The target is a DUF523 domain-containing protein from Eubacteriales.

Target sequence: MVIVSACLVGIKCRYNGKCTNIEYLQNLITTGEALPLCPEVLGGLPIPRPCCEIVNHANEKKVINTKNEDITSFFKEGATKTLQIAQIVNAKIAVLQSRSPSCGYLKIYDGSFSGNFVKGNGFTSQMLLENDIKIFTEQQLNEFKEYYNKK

Starting binder: MSEFIEKLKEEFKKEFGENDQLYQDLKAIFKQLEKFENMSDEEIEKILLRFLRASKKGKNFVEKFEKQ

In silico complex, binder last:
Amino acid sequence: MVIVSACLVGIKCRYNGKCTNIEYLQNLITTGEALPLCPEVLGGLPIPRPCCEIVNHANEKKVINTKNEDITSFFKEGATKTLQIAQIVNAKIAVLQSRSPSCGYLKIYDGSFSGNFVKGNGFTSQMLLENDIKIFTEQQLNEFKEYYNKK
Amino acid sequence: MSEFIEKLKEEFKKEFGENDQLYQDLKAIFKQLEKFENMSDEEIEKILLRFLRASKKGKNFVEKFEKQ
Repeated sequence: MVIVSACLVGIKCRYNGKCTNIEYLQNLITTGEALPLCPEVLGGLPIPRPCCEIVNHANEKKVINTKNEDITSFFKEGATKTLQIAQIVNAKIAVLQSRSPSCGYLKIYDGSFSGNFVKGNGFTSQMLLENDIKIFTEQQLNEFKEYYNKK
Repeated sequence: MSEFIEKLKEEFKKEFGENDQLYQDLKAIFKQLEKFENMSDEEIEKILLRFLRASKKGKNFVEKFEKQ
């Protein structure tokens, strides 16, 4: 079973209520090979919601939105629920939305709200990596396909 | 919402309770799935059943449920 970010398969769960529709991933859901999850919604965040980015405060990662609210607890809860479900279905791979504070992998927004990036992982991506789940983003779809089809 | 999904949720809640963790996960997954633009009720049903079958408790429940 593959975990996929729900916003990549037609679920309108991004902060602005939008989604992307990647046919290859949607077909995996149809065949029963993938399970769509939105960690931010699982953690209790509404749709729509203000933009947010990961910031570092006193050597601690936090998630701050454009209203200057600390919403870190929702991201931690979403990561925990995502891992719990992933373990129930024995998922070893996830294809996640790039750059987000929850699902970003290797590259995330830097907390300046200026469109700039830094190396790092979102809360869910980090949780899954620490539990031996391999991560791809929608920007690595070809790499995912090669890896998945060799298994 | 299909009658199958409603019955599945009702009978799971009746057997294990509102606060059962697997029931809460089932509800959370369904709540997201119903926002799929191009997913039929039958596809949603299959995903929910596959999720339940992944654990011993859920598998035993589904086997009883499908015999009715």

All structures and binding outcomes here are computed predictions, not measurements.

## Variant 1: A28->D/K35->S

This variant is predicted to bind better and becomes the baseline. On binder helix 2, A28 only grazes target L42, whereas D28 rests against target K81 and forms a salt bridge. S35, like the lysine it replaces, brushes target I47, and adds a light touch on V41. The charge pair is the likelier contributor, but the mutations are not separated.

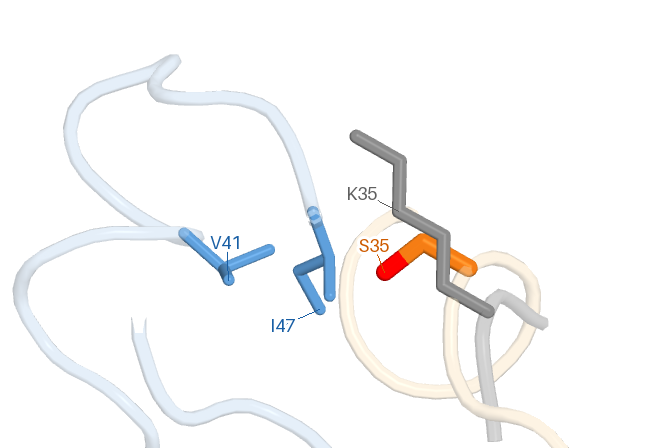
K35->S near target V41 and I47, with the old binder laid onto the new pose, the old side chain gray, the new one orange and target residues blue. Each close-up shows one of several predicted models, with close polar atoms joined by dashes; some don't hold up in repeat predictions, and the text doesn't count them.

## Variant 2: L22->I/I29->L

With these helix 2 swaps, binding is expected to go up, and both are kept. Binder residue 22 meets target I88 either way. Residue 29 trades packing on target I85 for glancing contacts with L37, L42 and I85. Binder R50 gains target M1 and a hydrogen bond to the A34 backbone, losing one to T30. A subtle reseating of the helices may explain the gain.

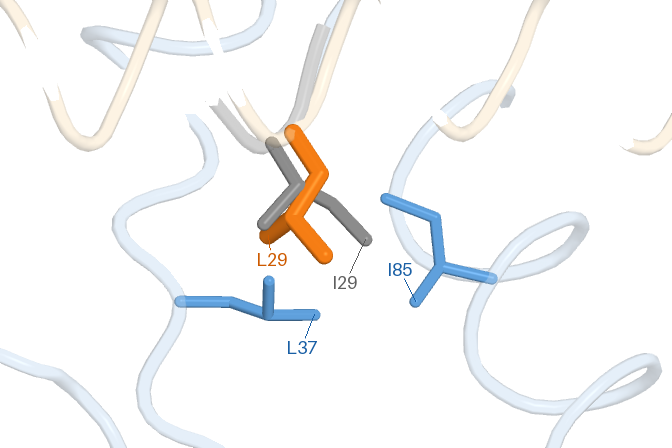
I29->L with target L37 and I85.

## Variant 3: D28->E

In the model, D28->E makes the binder less sticky, so aspartate stays. Glutamate keeps both the packing and the salt bridge with target K81, leaving no obvious explanation in the contacts. Perhaps the longer side chain costs more to hold still.

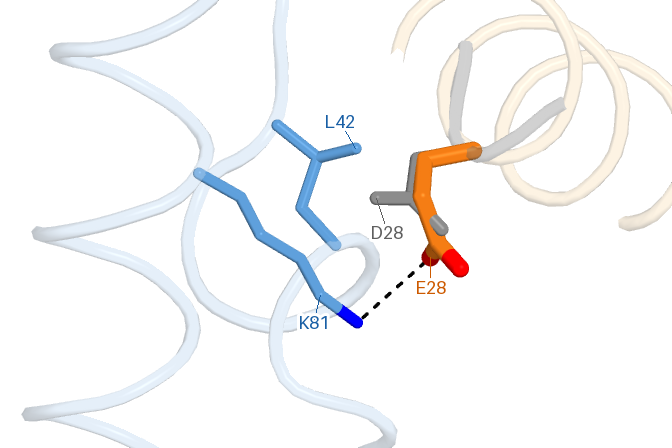
D28->E with target L42 and K81.

## Variant 4: M39->L/A54->I

Predicted binding weakens sharply, and the pair is dropped. In the baseline, the binder's loop residue M39 lies against target I11, and A54 on helix 3 against V89. The variant cannot be placed reliably, so its contacts are unknown. Isoleucine may crowd a spot suited to alanine, but either mutation could be responsible.

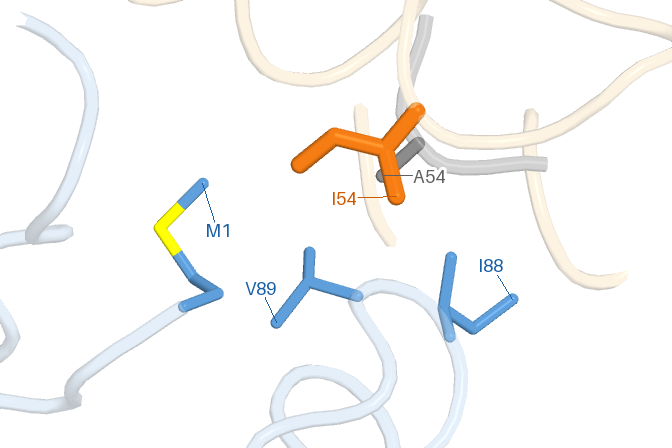
A54->I with target M1, I88 and V89.

## Variant 5: L29->E/R50->N

This variant is predicted to bind less well and is set aside. Binder E29 puts a carboxylate beside nonpolar target L35, P36, L37 and I85, probably a poorer setting for it than for leucine. On helix 3, N50 keeps target G32 but loses arginine's contact with M1 and its hydrogen bonds to the target backbone at I29 and A34. Binder K46 picks up target T30, apparently without making up the loss.

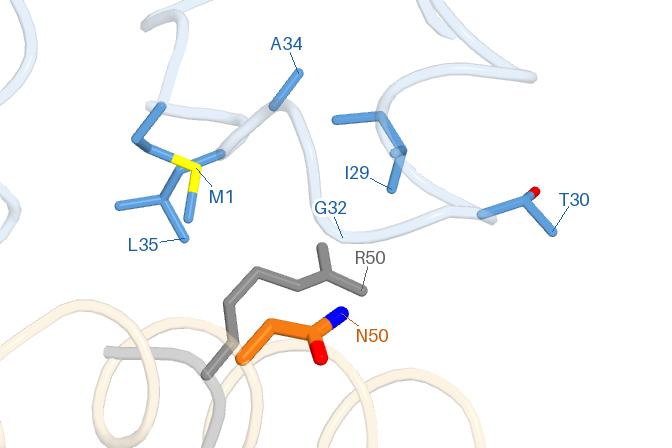
R50->N with target M1, I29, T30, G32, A34 and L35.

## Variant 6: D28->M/F36->Y

Binding is expected to fall steeply, and neither mutation is kept. No dependable docking emerges, so only the old contacts can guide us. Methionine cannot make binder D28's salt bridge to target K81. Tyrosine adds a hydroxyl to the binder's loop residue F36, which nestles among target A6, I11, C13, C38, V41 and I47.

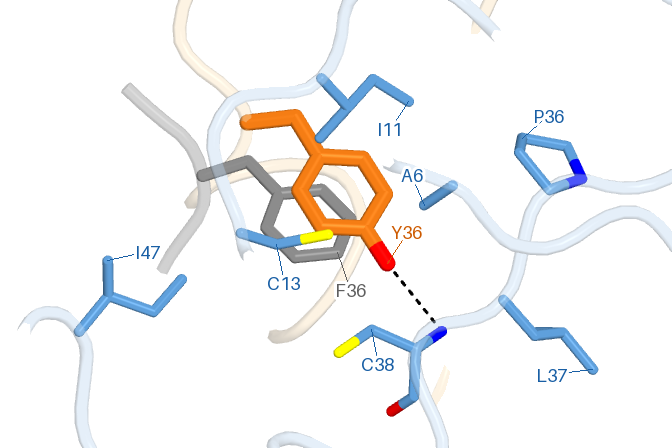
F36->Y with target A6, I11, C13, P36, L37, C38 and I47.

## Variant 7: F36->Y

Alone, F36->Y renders the modeled binder far less sticky, so phenylalanine remains. Y36 retains target A6 and I11 but loses C13, C38, V41 and I47, and binder I22 comes off target I88. This nonpolar pocket seems unable to accommodate the hydroxyl, which could also account for the previous result.

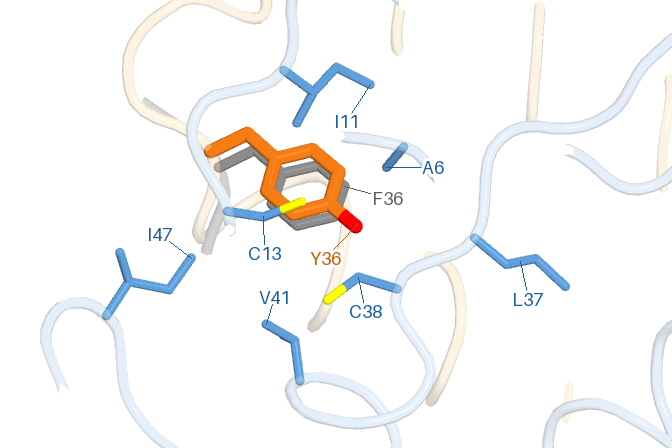
F36->Y with target A6, I11, C13, L37, C38, V41 and I47.

## Variant 8: F51->Y

Predicted binding improves with F51->Y, which joins the baseline. The ring on binder helix 3 keeps target I85, I88 and V89 and now reaches L35. Binder Q21 also settles against target Q84, and L29 against I85. This site evidently has room for a hydroxyl, and the benefit probably comes from fuller packing.

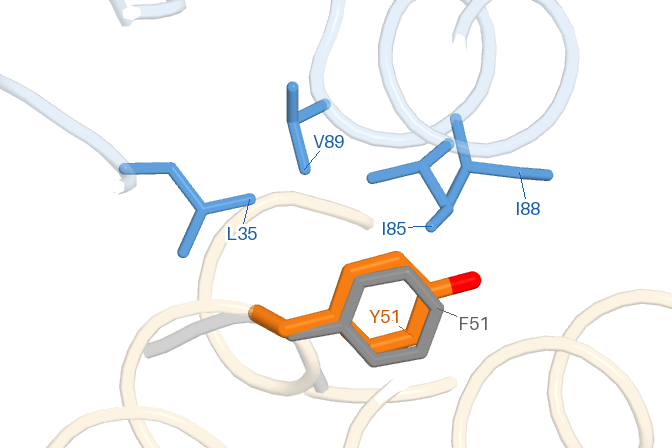
F51->Y with target L35, I85, I88 and V89.

## Variant 9: L33->Y

This variant is predicted to bind about as well, and the baseline stands. L33 on binder helix 2 has no persistent target contact, while tyrosine lies on target P36 and hydrogen bonds to its backbone. However, binder Q21 loses its hydrogen bond to target Q84, and R50 exchanges target M1 and A34 for T30. The gains and losses may cancel.

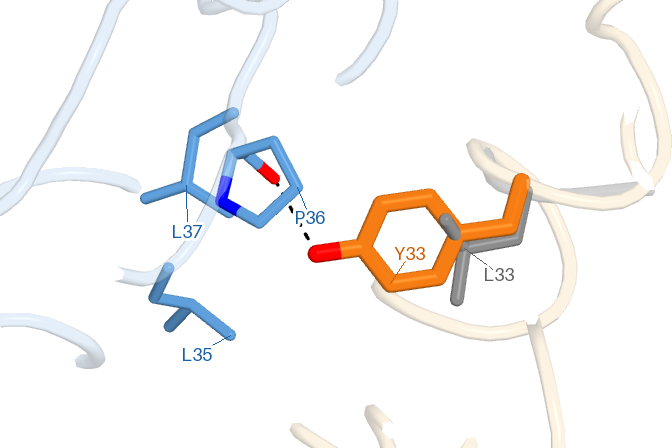
L33->Y with target L35, P36 and L37.

## Variant 10: D25->S/F30->A

Binding is expected to rise, and both helix 2 mutations carry forward. Binder D25 presses on target I85, whereas serine only skims Q84, I85 and I88. Residue 30 makes no lasting target contact in either form. Binder L29 shifts from target I85 to L35, and R50 from M1 and A34 to T30. Removing a charge from a hydrophobic surface may help, though an indirect effect of A30 is also possible.

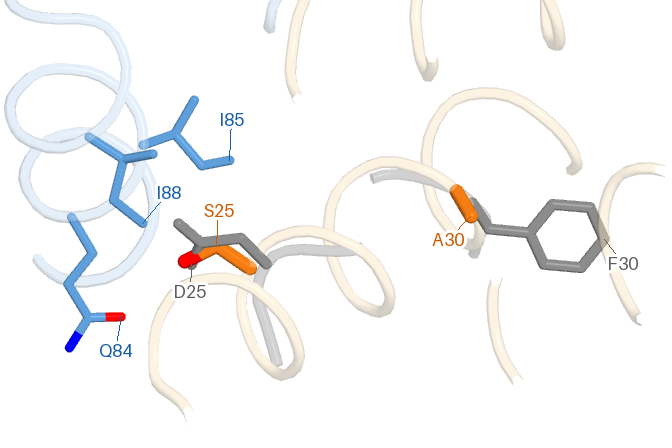
D25->S/F30->A with target Q84, I85 and I88.

## Variant 11: I47->N

The model finds the binder no more or less sticky, and the mutation is not adopted. On binder helix 3, asparagine preserves isoleucine's contact with target P36 and adds L35, while R50 swaps target T30 for M1. The position apparently does not require a hydrophobic side chain.

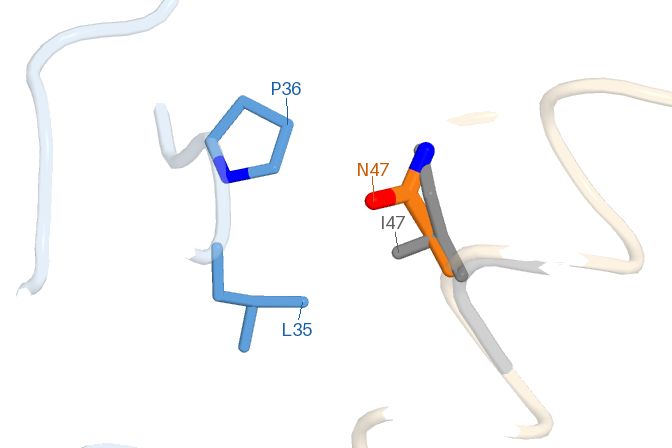
I47->N with target L35 and P36.

## Variant 12: D28->Y/Q32->N

Predicted binding weakens greatly, and the baseline is retained. Binder Y28 still leans on target K81, but without a salt bridge. On helix 2, N32 keeps glutamine's hydrogen bond to the target C38 backbone and its contact with L42, but loses packing on L37, C38 and V41. The shorter amide probably underfills the site, although both losses may matter.

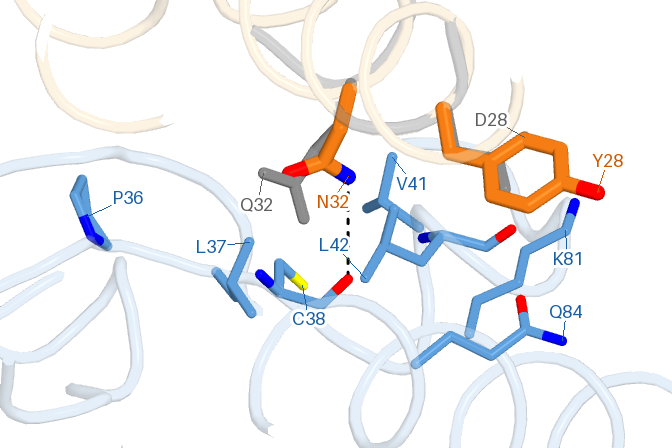
D28->Y/Q32->N with target P36, L37, C38, V41, L42, K81 and Q84.

## Variant 13: I47->N/R50->N

This pair is predicted to leave binding about unchanged and is not kept. Binder N47 stays on target P36. N50 gives up arginine's hydrogen bonds to the target I29 and T30 backbone and only grazes that region. Binder K46 bonds to T30 instead, and Y51 gains target L35, which may compensate. That points toward E29 as the trouble in variant 5, though the baseline differed.

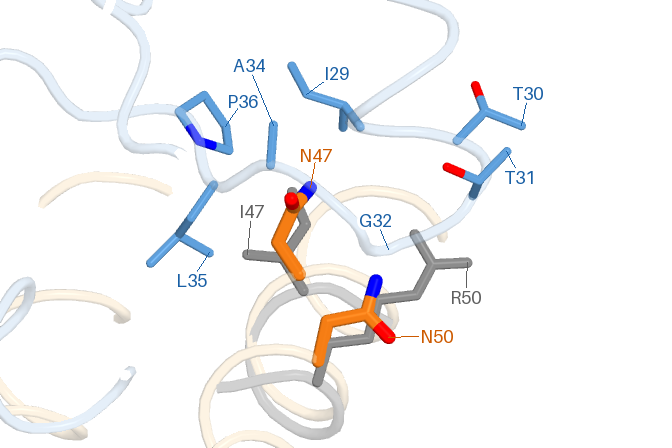
I47->N/R50->N with target I29, T30, T31, G32, A34, L35 and P36.

## Variant 14: I22->L/I47->G

Binding is expected to drop a long way, so both are discarded. Binder L22, the starting residue, still packs against target I88, but G47 loses hold of target P36. Since asparagine is tolerated here, glycine may leave a gap or loosen helix 3. A cost from L22 cannot be excluded.

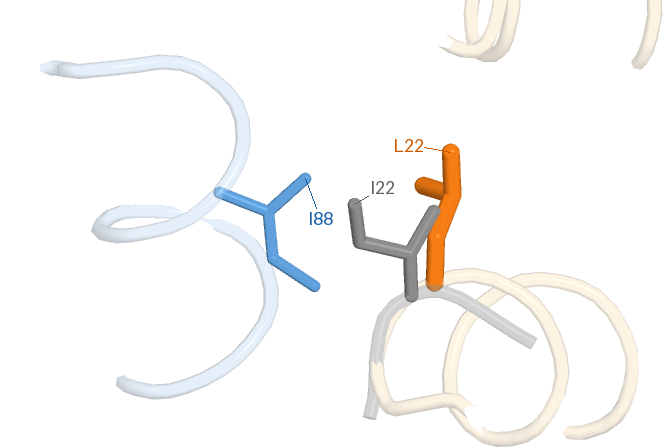
I22->L with target I88.

## Variant 15: D28->Y/F36->M

The modeled binder becomes less sticky, and the baseline holds. Binder Y28 again forfeits the salt bridge to target K81. M36 keeps target I11 and C13 but loses A6, C38, V41 and I47, suggesting that it fills the pocket less fully than a ring. New hydrogen bonds from binder N38 to the target G10 and K12 backbone may soften the loss.

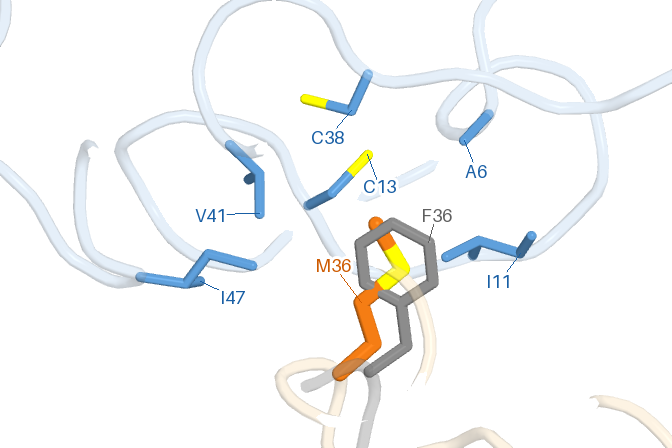
F36->M with target A6, I11, C13, C38, V41 and I47.

## Variant 16: L29->I/R50->N

Predicted binding stays about the same, and the baseline is unchanged. Binder residue 29 moves from target L35 to I85, while Y51 takes up L35. N50 keeps target G32 without arginine's backbone hydrogen bonds. Binder F36 loses target A6 and C38, but Q32 gains a hydrogen bond to the target P36 backbone. Again, the arginine looks replaceable.

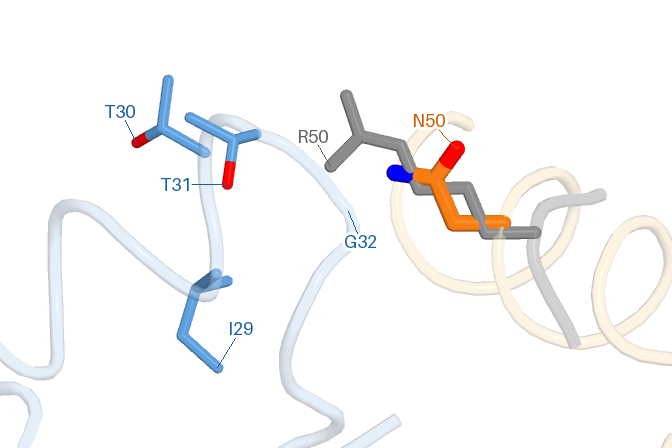
R50->N with target I29, T30, T31 and G32.

## What this target wants

The best design is variant 10, carrying L22->I/D25->S/A28->D/I29->L/F30->A/K35->S/F51->Y. It is predicted to bind far better than the starting binder, with a confidently modeled interface.

Final binder: MSEFIEKLKEEFKKEFGENDQIYQSLKDLAKQLESFENMSDEEIEKILLRYLRASKKGKNFVEKFEKQ

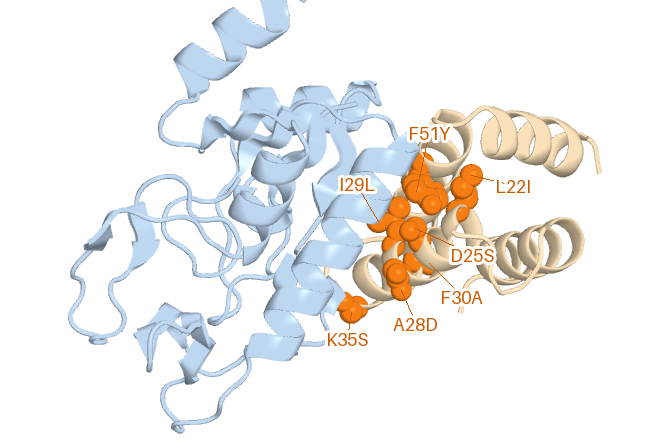
The final complex, with the target pale blue, the binder pale orange and side chains that differ from the start as orange spheres.

The predictions favor phenylalanine at binder position 36, in the pocket around target I11, C38 and V41, and tyrosine at 51, over target I85, I88 and V89. They prefer aspartate to glutamate at 28, opposite target K81. Binder Q32 appears worth keeping for both its packing and its hydrogen bond to the target C38 backbone, and Q21 adds a hydrogen bond to target Q84.

Around these anchors, the favored binder has aliphatic side chains at 22 and 29, a small neutral residue at 25 and alanine at 54, though the evidence comes from paired mutations. Positions 47 and 50 accept asparagine, and tyrosine at 33 brings no net gain.

The clearest thing to avoid is tyrosine at binder position 36. Less certainly, the predictions disfavor methionine there, losing the acid at 28, a charge at 29, a shorter amide at 32, glycine at 47, and leucine at 39 combined with isoleucine at 54.